# Fitting an antibody Fv to a YfiR family protein

The site on this YfiR family protein from Methylococcales poses a mixed chemical problem. Its helices expose aliphatic and aromatic side chains, with charged residues around them and a strand edge alongside. A binder must cover the nonpolar surface while satisfying the polar groups it buries.

Target sequence: MRLLSTFDRLKPRLIALILAIGLGLDTSAASTANSEQAITVAFLYNFLKFTEWPEGTITGDLMLCVTNSAVFGEELDAISGRLAQNKTVHIKHIELGENTRECQLLFLPREEKPVRVREWLKNTASTTTLTVSNMGEFLDMGGMIVLIDDNSRLQFEVNLERVKSSGLRLSAQLLKIARDVRGKQ

Starting Fv: VH: EVQLVESGGGLVKPGGSLRLSCAASGFTFSSYWMSWVRQTPEKRLEWVATINNDGSEKYFPDSVQGRFTISRDNAKNSLYLQMNSLRAEDTAVYYCARTVQSTFTTLLSSWGQGTTVTVSS VL: DIVMTQTPLSLSVTPGQPASISCKSSQSLLDLLGFYPVNWYLQKPGQSPQLLIYLATFRLSGVPDRFSGSGSGTDFTLKISRVEAEDVGVYYCLQSLQFPLTFGGGTKVEIK

Predicted complex (target, then binder):
Amino acid sequence: MRLLSTFDRLKPRLIALILAIGLGLDTSAASTANSEQAITVAFLYNFLKFTEWPEGTITGDLMLCVTNSAVFGEELDAISGRLAQNKTVHIKHIELGENTRECQLLFLPREEKPVRVREWLKNTASTTTLTVSNMGEFLDMGGMIVLIDDNSRLQFEVNLERVKSSGLRLSAQLLKIARDVRGKQ
Amino acid sequence: EVQLVESGGGLVKPGGSLRLSCAASGFTFSSYWMSWVRQTPEKRLEWVATINNDGSEKYFPDSVQGRFTISRDNAKNSLYLQMNSLRAEDTAVYYCARTVQSTFTTLLSSWGQGTTVTVSS
Amino acid sequence: DIVMTQTPLSLSVTPGQPASISCKSSQSLLDLLGFYPVNWYLQKPGQSPQLLIYLATFRLSGVPDRFSGSGSGTDFTLKISRVEAEDVGVYYCLQSLQFPLTFGGGTKVEIK
């Protein structure tokens, strides 16, 4: 007897399974977290608007890459196709092991396992990809921007040394409203 | 899944007091800001109060400042509005609303069904 | 306090036709990040208000794409490209740039 999903775990889809019935309700689960995810999407759009990538590294539109950890339901539709810096924003769902060089921004949700987040950061360390997560320890792991919930106020913090070391620049306007900036002059 | 149920409304004379309650379920109550909004008989919406997640920040418009108090009990998943020195213009349907606070905006994302307060002689 | 002036007070719309609702603020609502924190709500008959649009132009997940928000500065608009019977109710704008939060006076939308 196999309890692949045992339900819980669902990992694959929790999770996965019962996809037939759970599928009818996937939108419901996303709706329950809907307003926090909606604001997270607005933050991601802002980071695309206020980040400068090295000259010649953007060959087309802006690619916002998210992992398949199913954090966002339809909330990303709010910014897909919008302009940032006169370039169209495109959403790409990406799996560990795929090439991240096309990604201007990689979002790693807190639902990712820390060991996988470290692997993503290792894979992007020599690239010009802006790394963003809502995992609380993200900056300590070598990430660039962490979305935080401080006293239930959604804010963000920046590791400016990591941003600069990748050849990226963040506008002074964005840095002024960050809750904290590590490596500030 | 988010449910907000207001109670404690009723008829009260001018100068009286009333305490409204809002019972929350379907979400982690202590992780959200909460607000009260009222709707007058003329169908105007007026913001009445906002409280952060642990009760350390509270906000009110001038029209109720000093007369109304907002509080919460996170162990009971409950929000309260204490209304003192009530006036006829406080007559309204009172809604509680789950509030998502961020750097950009205050979102009143989910609303209860309301409880009616009537202030009349 | 920021005053939100909403027009018209009511609309009667033939089904399938567009509708447009205006909300004007007494001061610019531009925030430090270039967003306009204007939210739009619909209160259907007998129901509490429900959020449709946030940050002036962002449509909440699950809201039909016939609803769109636009505007800048002090002038904001909610458009319904093809009004349906389920869109009947009172629409409100809200500014959330600063406390006190302030609503527009409401626009009643009816089918004629």
């Amino acid at each position: 007897m196999r309890l692949l999903s045992t339900f819980d775990r669902l990992k694959p889809r929790l999770i996965a399974l019962i996809l037939a019935i759970g599928l009818g309700l996937d939108t419901s689960a996303a709706s329950t977290a809907n307003s926090e995810q909606a604001i997270t999407v607005a933050f991601l759009y802002n980071f695309l608007k206020f980040t400068e990538w090295p000259e010649g590294t953007i060959t087309g539109d802006l690619m916002l890459c998210v992992t398949n950890s199913a954090v966002f339901g339809e909330e990303l539709d709010a910014i897909s196709g919008r302009l940032a810096q006169n370039k169209t924003v495109h959403i790409k769902h990406i799996e560990l092991g795929e090439n991240t060089r096309e990604c201007q921004l990689l979002f790693l949700p807190r639902e990712e396992k820390p060991v996988r987040v470290r692997e993503w950061l290792k894979n992007t360390a020599s690239t010009t990809t802006l790394t963003v997560s809502n995992m609380g320890e993200f900056l300590d792991m070598g990430g660039m921007i962490v979305l935080i919930d401080d006293n239930s106020r959604l804010q963000f913090e920046v590791n400016l040394e990591r941003v600069k070391s990748s050849g990226l620049r963040l506008s002074a306007q964005l840095l002024k409203i960050a809750r904290d900036v590590r490596g500030k002059q | 899944e988010v449910q907000l149920v207001e109670s404690g409304g009723g008829l009260v004379k001018p100068g009286g007091s009333l305490r409204l309650s809002c019972a929350a379920s379907g979400f982690t109550f202590s992780s959200y800001w909460m607000s009260w909004v009222r709707q007058t008989p003329e169908k105007r919406l007026e913001w009445v109060a906002t409280i952060n997640n642990d009760g350390s920040e509270k906000y009110f418009p001038d029209s109720v400042q000093g007369r109304f108090t907002i509080s919460r009990d996170n162990a009971k998943n409950s929000l309260y509005l204490q209304m003192n020195s009530l006036r006829a213009e406080d007559t309204a349907v009172y809604y509680c609303a789950r509030t998502v606070q961020s750097t950009f905006t205050t979102l009143l994302s989910s609303w209860g069904q309301g409880t009616t307060v009537t202030v009349s002689s | 306090d920021i005053v939100m002036t909403q027009t018209p007070l009511s609309l009667s719309v033939t089904p399938g036709q567009p509708a447009s609702i205006s909300c004007k603020s007494s001061q610019s609502l531009l925030d430090l990040l270039g967003f306009y924190p204007v939210n739009w709500y619909l209160q259907k008959p007998g129901q509490s208000p429900q959020l449709l649009i946030y940050l002036a132009t962002f449509r909440l997940s699950g809201v039909p794409d016939r609803f769109s928000g636009s505007g800048s500065g002090t002038d904001f608009t909610l458009k319904i490209s093809r009004v349906e019977a389920e869109d009947v109710g009172v629409y409100y704008c809200l500014q959330s740039l600063q406390f006190p939060l302030t609503f527009g006076g409401g626009t009643k939308v009816e089918i004629k």

All structures and binding outcomes here are computed predictions, untested by experiment. Binder residues are marked VH or VL and numbered sequentially along each chain; unmarked residues belong to the target. Each variant is compared with the working design, the best so far.

## 1. VH Y59E

VH Y59, in CDR-H2, only grazes R153. The substitution leaves predicted affinity about as it is and is not kept. The glutamate finds no steady partner, so proximity to arginine yields no salt bridge. The pose shifts, and VH Q101 leaves R153 at no evident cost.

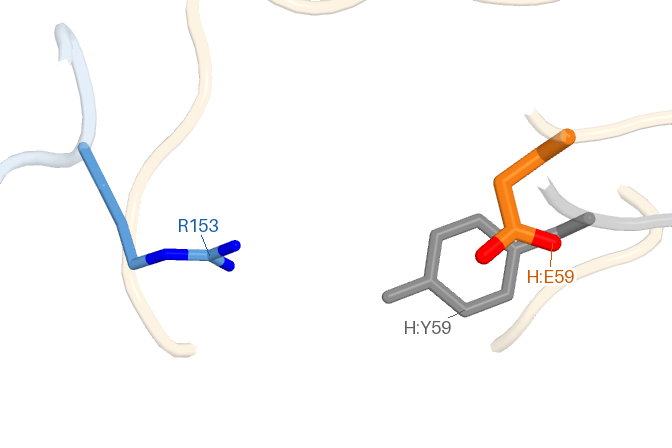
VH Y59E near target R153, with the old side chain gray, the new one orange and target residues blue. Throughout, dashed lines are the polar contacts of just the one model drawn; the description keeps to bonds found in a majority of the models.

## 2. VL G34E

VL G34, in CDR-L1, makes marginal contact with K49. The variant is predicted to outbind the working design and replaces it. The glutamate lies against F50, and in a shifted pose the VL L33 backbone hydrogen-bonds to N46. Added surface and a better-seated loop probably explain the gain; no salt bridge to K49 appears.

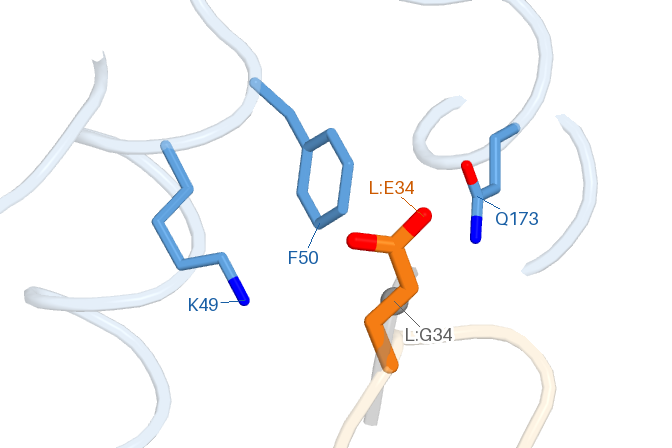
VL G34E with target K49, F50 and Q173.

## 3. VH F104L/VL L60F

VH F104, in CDR-H3, rests on I39, A42 and F43, while VL L60, in CDR-L2, touches N34. The predicted effect on binding is an improvement, and both substitutions are carried forward. The leucine retains A42 and F43, the new ring covers S35 and A38, and VL L33 reaches L174. Redistributing bulk may fit the helix better, but neither change can be credited alone.

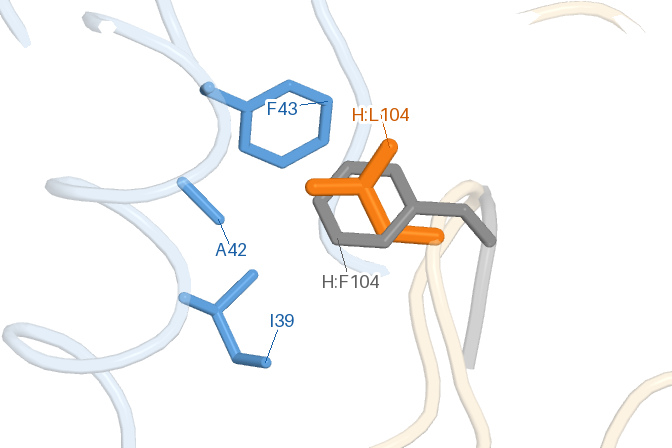
VH F104L with target I39, A42 and F43.

## 4. VH S109D

VH S109, in CDR-H3, hydrogen-bonds to S35. The substitution is computed to favor binding and joins the working design. Aspartate keeps the bond and also packs against S35, while VH Q101 regains R153. A carboxylate is a strong acceptor for a hydroxyl, which may account for the advantage.

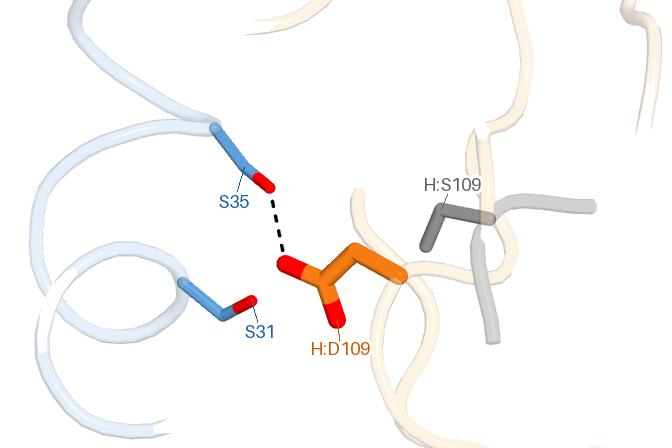
VH S109D with target S31 and S35.

## 5. VH T103N/D109S

VH T103, in CDR-H3, contacts F43 and I177 and hydrogen-bonds to the L154 backbone; VH D109 engages S35. The prediction is reduced binding, so the pair is dropped. Asparagine preserves the backbone pairing but trades threonine's other contacts for Q155, and serine offers S35 only a hydrogen bond. Because the pair undoes the preceding gain, the asparagine's own cost is uncertain.

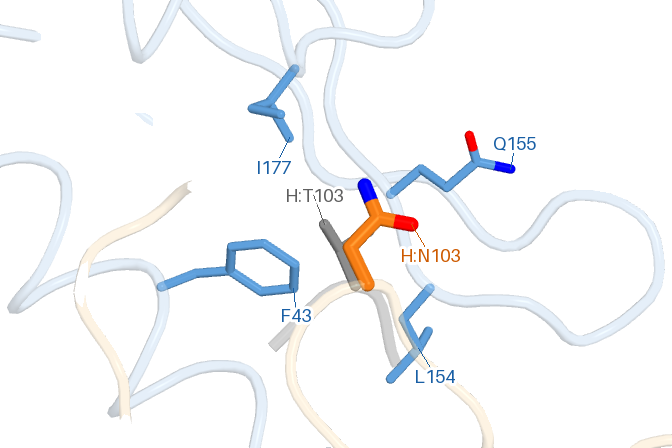
VH T103N with target F43, L154, Q155 and I177.

## 6. VH Q101E/VL T57S

VH Q101, in CDR-H3, lies against R153 and pairs backbones with L154. VL T57, in CDR-L2, hydrogen-bonds to R82. With both substitutions, affinity is expected to fall, and neither is kept. The hydrogen bonds survive, but the pose shifts and the glutamate loses R153 instead of forming a salt bridge. An uncompensated charge is one possible cause.

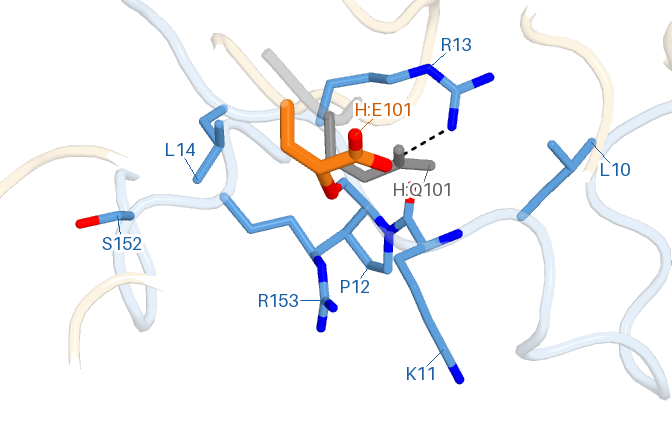
VH Q101E with target L10 through L14, S152 and R153.

## 7. VH D54N/VL T57S

VH D54, in CDR-H2, brushes N151, and VL T57 binds R82 through backbone and side chain. Predicted affinity is essentially unchanged, and the working design stands. Both positions keep their contacts despite a shifted pose. Serine's hydroxyl seems sufficient, which points to VH Q101E as the likelier liability in variant 6.

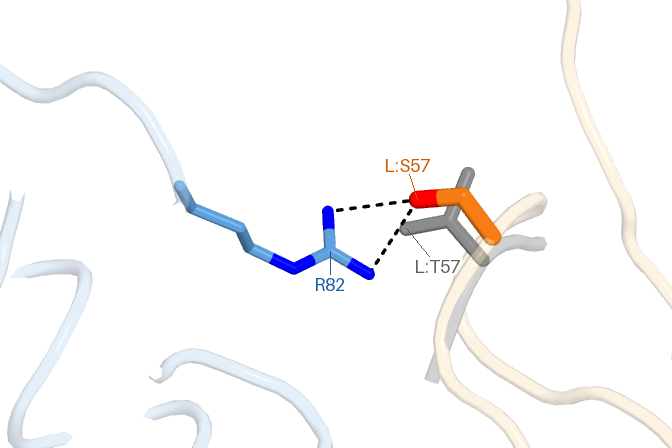
VL T57S with target R82.

## 8. VL E34R

VL E34 sits against F50. The arginine variant is predicted to underperform the working design and is discarded. Arginine only skims K49, F50 and Q173, and the bond from VL L33 to N46 disappears. Repulsion from K49 may unseat the loop, consistent with glutamate faring better than either arginine or glycine.

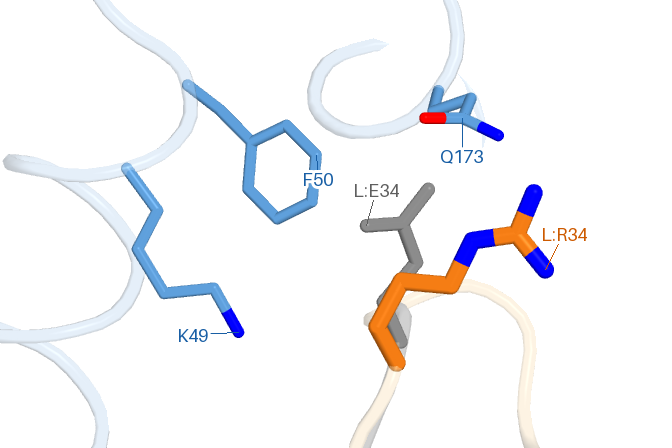
VL E34R with target K49, F50 and Q173.

## 9. VH D54L/R98E

VH D54 is barely in contact with N151, while VH R98, at the base of CDR-H3, hydrogen-bonds to the backbone of target S31. The modelled effect is a large reduction in binding, and the pair is rejected. Leucine stays peripheral, and glutamate has no steady contact. A carboxylate cannot replace arginine as a donor and may repel VH D109, making R98E the likelier cause, though it is not isolated.

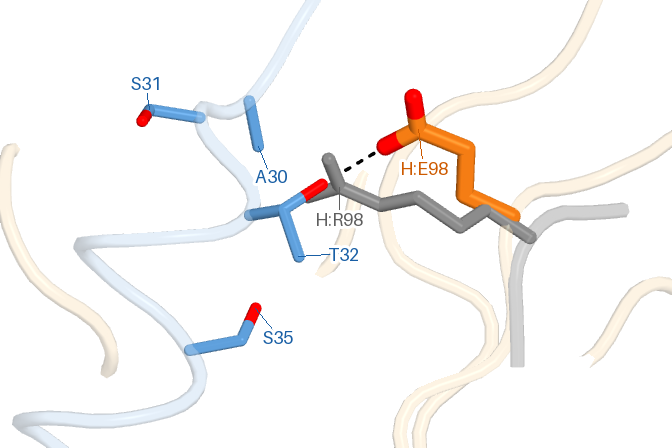
VH R98E with target A30, S31, T32 and S35.

## 10. VH D54N

Here VH D54, at the edge of N151, changes alone. The substitution is computed to be neutral for binding and is not adopted. Asparagine touches N151 just as lightly, suggesting that the charge matters little. VH T103 loses I177 without apparent penalty.

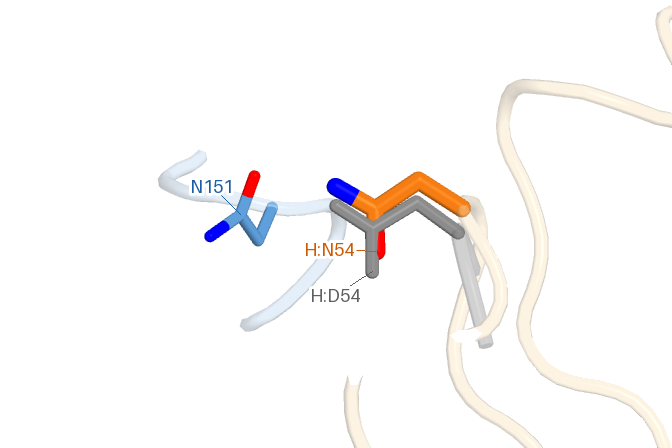
VH D54N with target N151.

## 11. VL Y54S/F58Y

Framework residue VL Y54 covers A38 and hydrogen-bonds to its backbone. VL F58, in CDR-L2, contacts A42, Y45, A78, I79 and R82. The pair is predicted to reduce binding and is set aside. Serine makes no steady contact, the new tyrosine loses Y45, and CDR-L1 gives up its hydrogen bonds to N46 and Q173. Either substitution could be responsible.

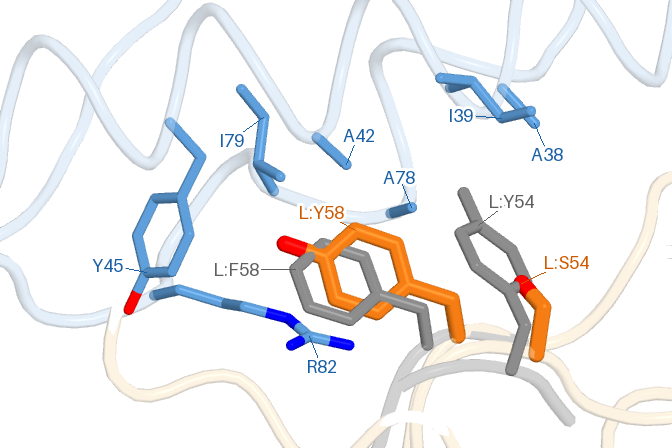
VL Y54S/F58Y with target A38, I39, A42, Y45, A78, I79 and R82.

## 12. VH T105N

VH T105, in CDR-H3, lightly touches I39. With asparagine here, affinity is expected to drop, so threonine stays. The new side chain is equally marginal, VL Y54 gains I39, and VH T103 loses I177. That loss was tolerated in variant 10, so the contacts offer no clear explanation.

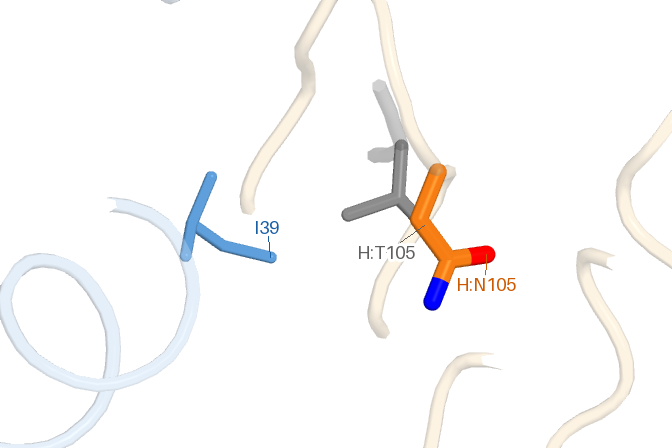
VH T105N with target I39.

## 13. VH T103D/VL L55F

VH T103 spans F43, I177 and the L154 backbone; VL L55, in CDR-L2, grazes A42. The pair weakens predicted affinity and is not retained. Aspartate gains a salt bridge to R153 and a hydrogen bond to Q155 but abandons F43 and I177. The phenylalanine settles on A42, and in the shifted pose VH L104 loses A42 and VL E34 loses F50. The new polar bonds apparently fail to repay the disturbed packing.

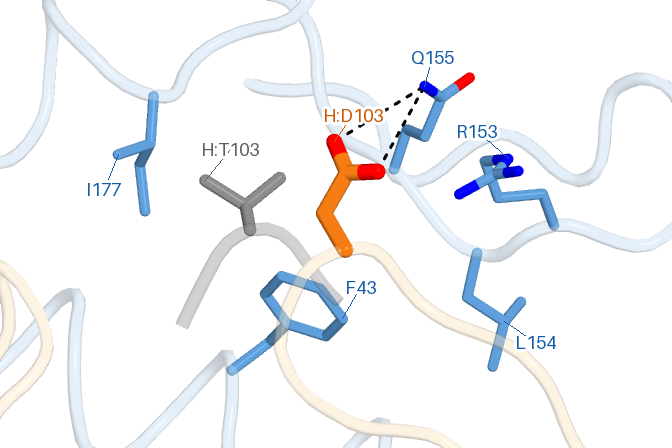
VH T103D with target F43, R153, L154, Q155 and I177.

## 14. VL S61E

VL S61, in CDR-L2, touches N34 and hydrogen-bonds to E75. The variant is modelled to bind less well than the working design, which stays unchanged. Glutamate loses that bond and brings its charge close to E74 and E75. Repulsion probably drives the accompanying shift in pose.

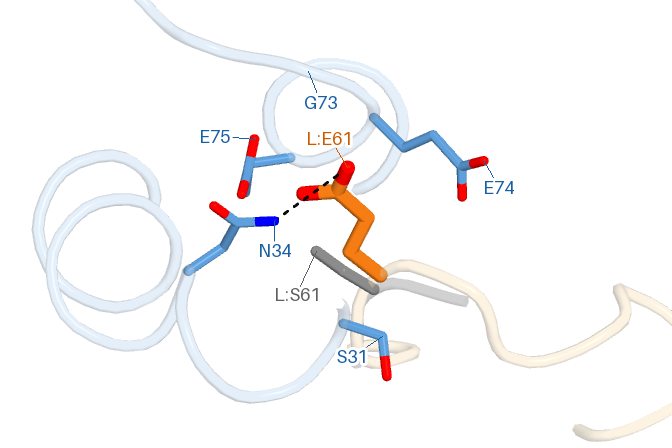
VL S61E with target S31, N34, G73, E74 and E75.

## 15. VL Y54R

VL Y54 provides both packing and a hydrogen bond at A38. The predicted effect is a large loss of binding, and tyrosine remains. Arginine still touches A38 but lacks the bond; the pose shifts, separating VH L107 from I39 and VL F58 from A42. A flexible, charged side chain seems a poor substitute for a phenolic ring against this nonpolar surface.

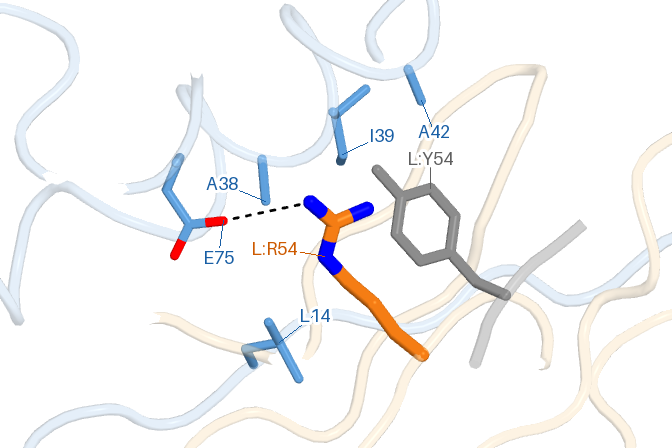
VL Y54R with target L14, A38, I39, A42 and E75.

## What the target wants

The best design is variant 4, carrying VH F104L/S109D and VL G34E/L60F. It is predicted to bind far better than the starting Fv, with a confidently modelled interface.

Final Fv: VH: EVQLVESGGGLVKPGGSLRLSCAASGFTFSSYWMSWVRQTPEKRLEWVATINNDGSEKYFPDSVQGRFTISRDNAKNSLYLQMNSLRAEDTAVYYCARTVQSTLTTLLDSWGQGTTVTVSS VL: DIVMTQTPLSLSVTPGQPASISCKSSQSLLDLLEFYPVNWYLQKPGQSPQLLIYLATFRFSGVPDRFSGSGSGTDFTLKISRVEAEDVGVYYCLQSLQFPLTFGGGTKVEIK

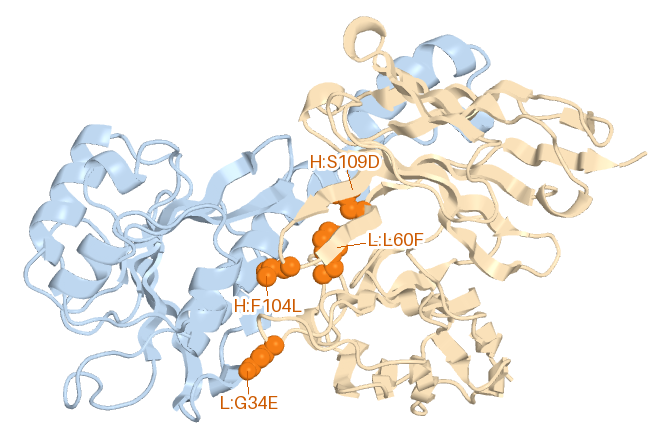
The final complex, with the target pale blue, the binder pale orange and side chains that differ from the start as orange spheres.

The predictions favor nonpolar coverage of the helices: VH L104 and L107 over I39, A42 and F43; VL L32 and L33 at I177; and aromatic rings at VL 35, 54, 58 and 60. Along the strand, VH Q101 and T103 pair with the L154 backbone, and the threonine also reaches F43. Nearby, VH W33, N53 and E57 hold N151 through R153, although these three are never varied.

At the rim, the predictions favor a donor at VH R98, carboxylates at VH 109 and VL 34, and small hydroxyl side chains at VL 57 and 61. VH 59 tolerates glutamate and VH 54 asparagine, without gain.

The models argue against negative charge beside E74 and E75, arginine beside K49, and replacing VL Y54 or VH T105. Variants that reverse the charge of VH R98 or put acids at VH 101 or 103 also fare worse, though always alongside a second substitution. Even a new salt bridge does not ensure better predicted binding when the surrounding packing suffers.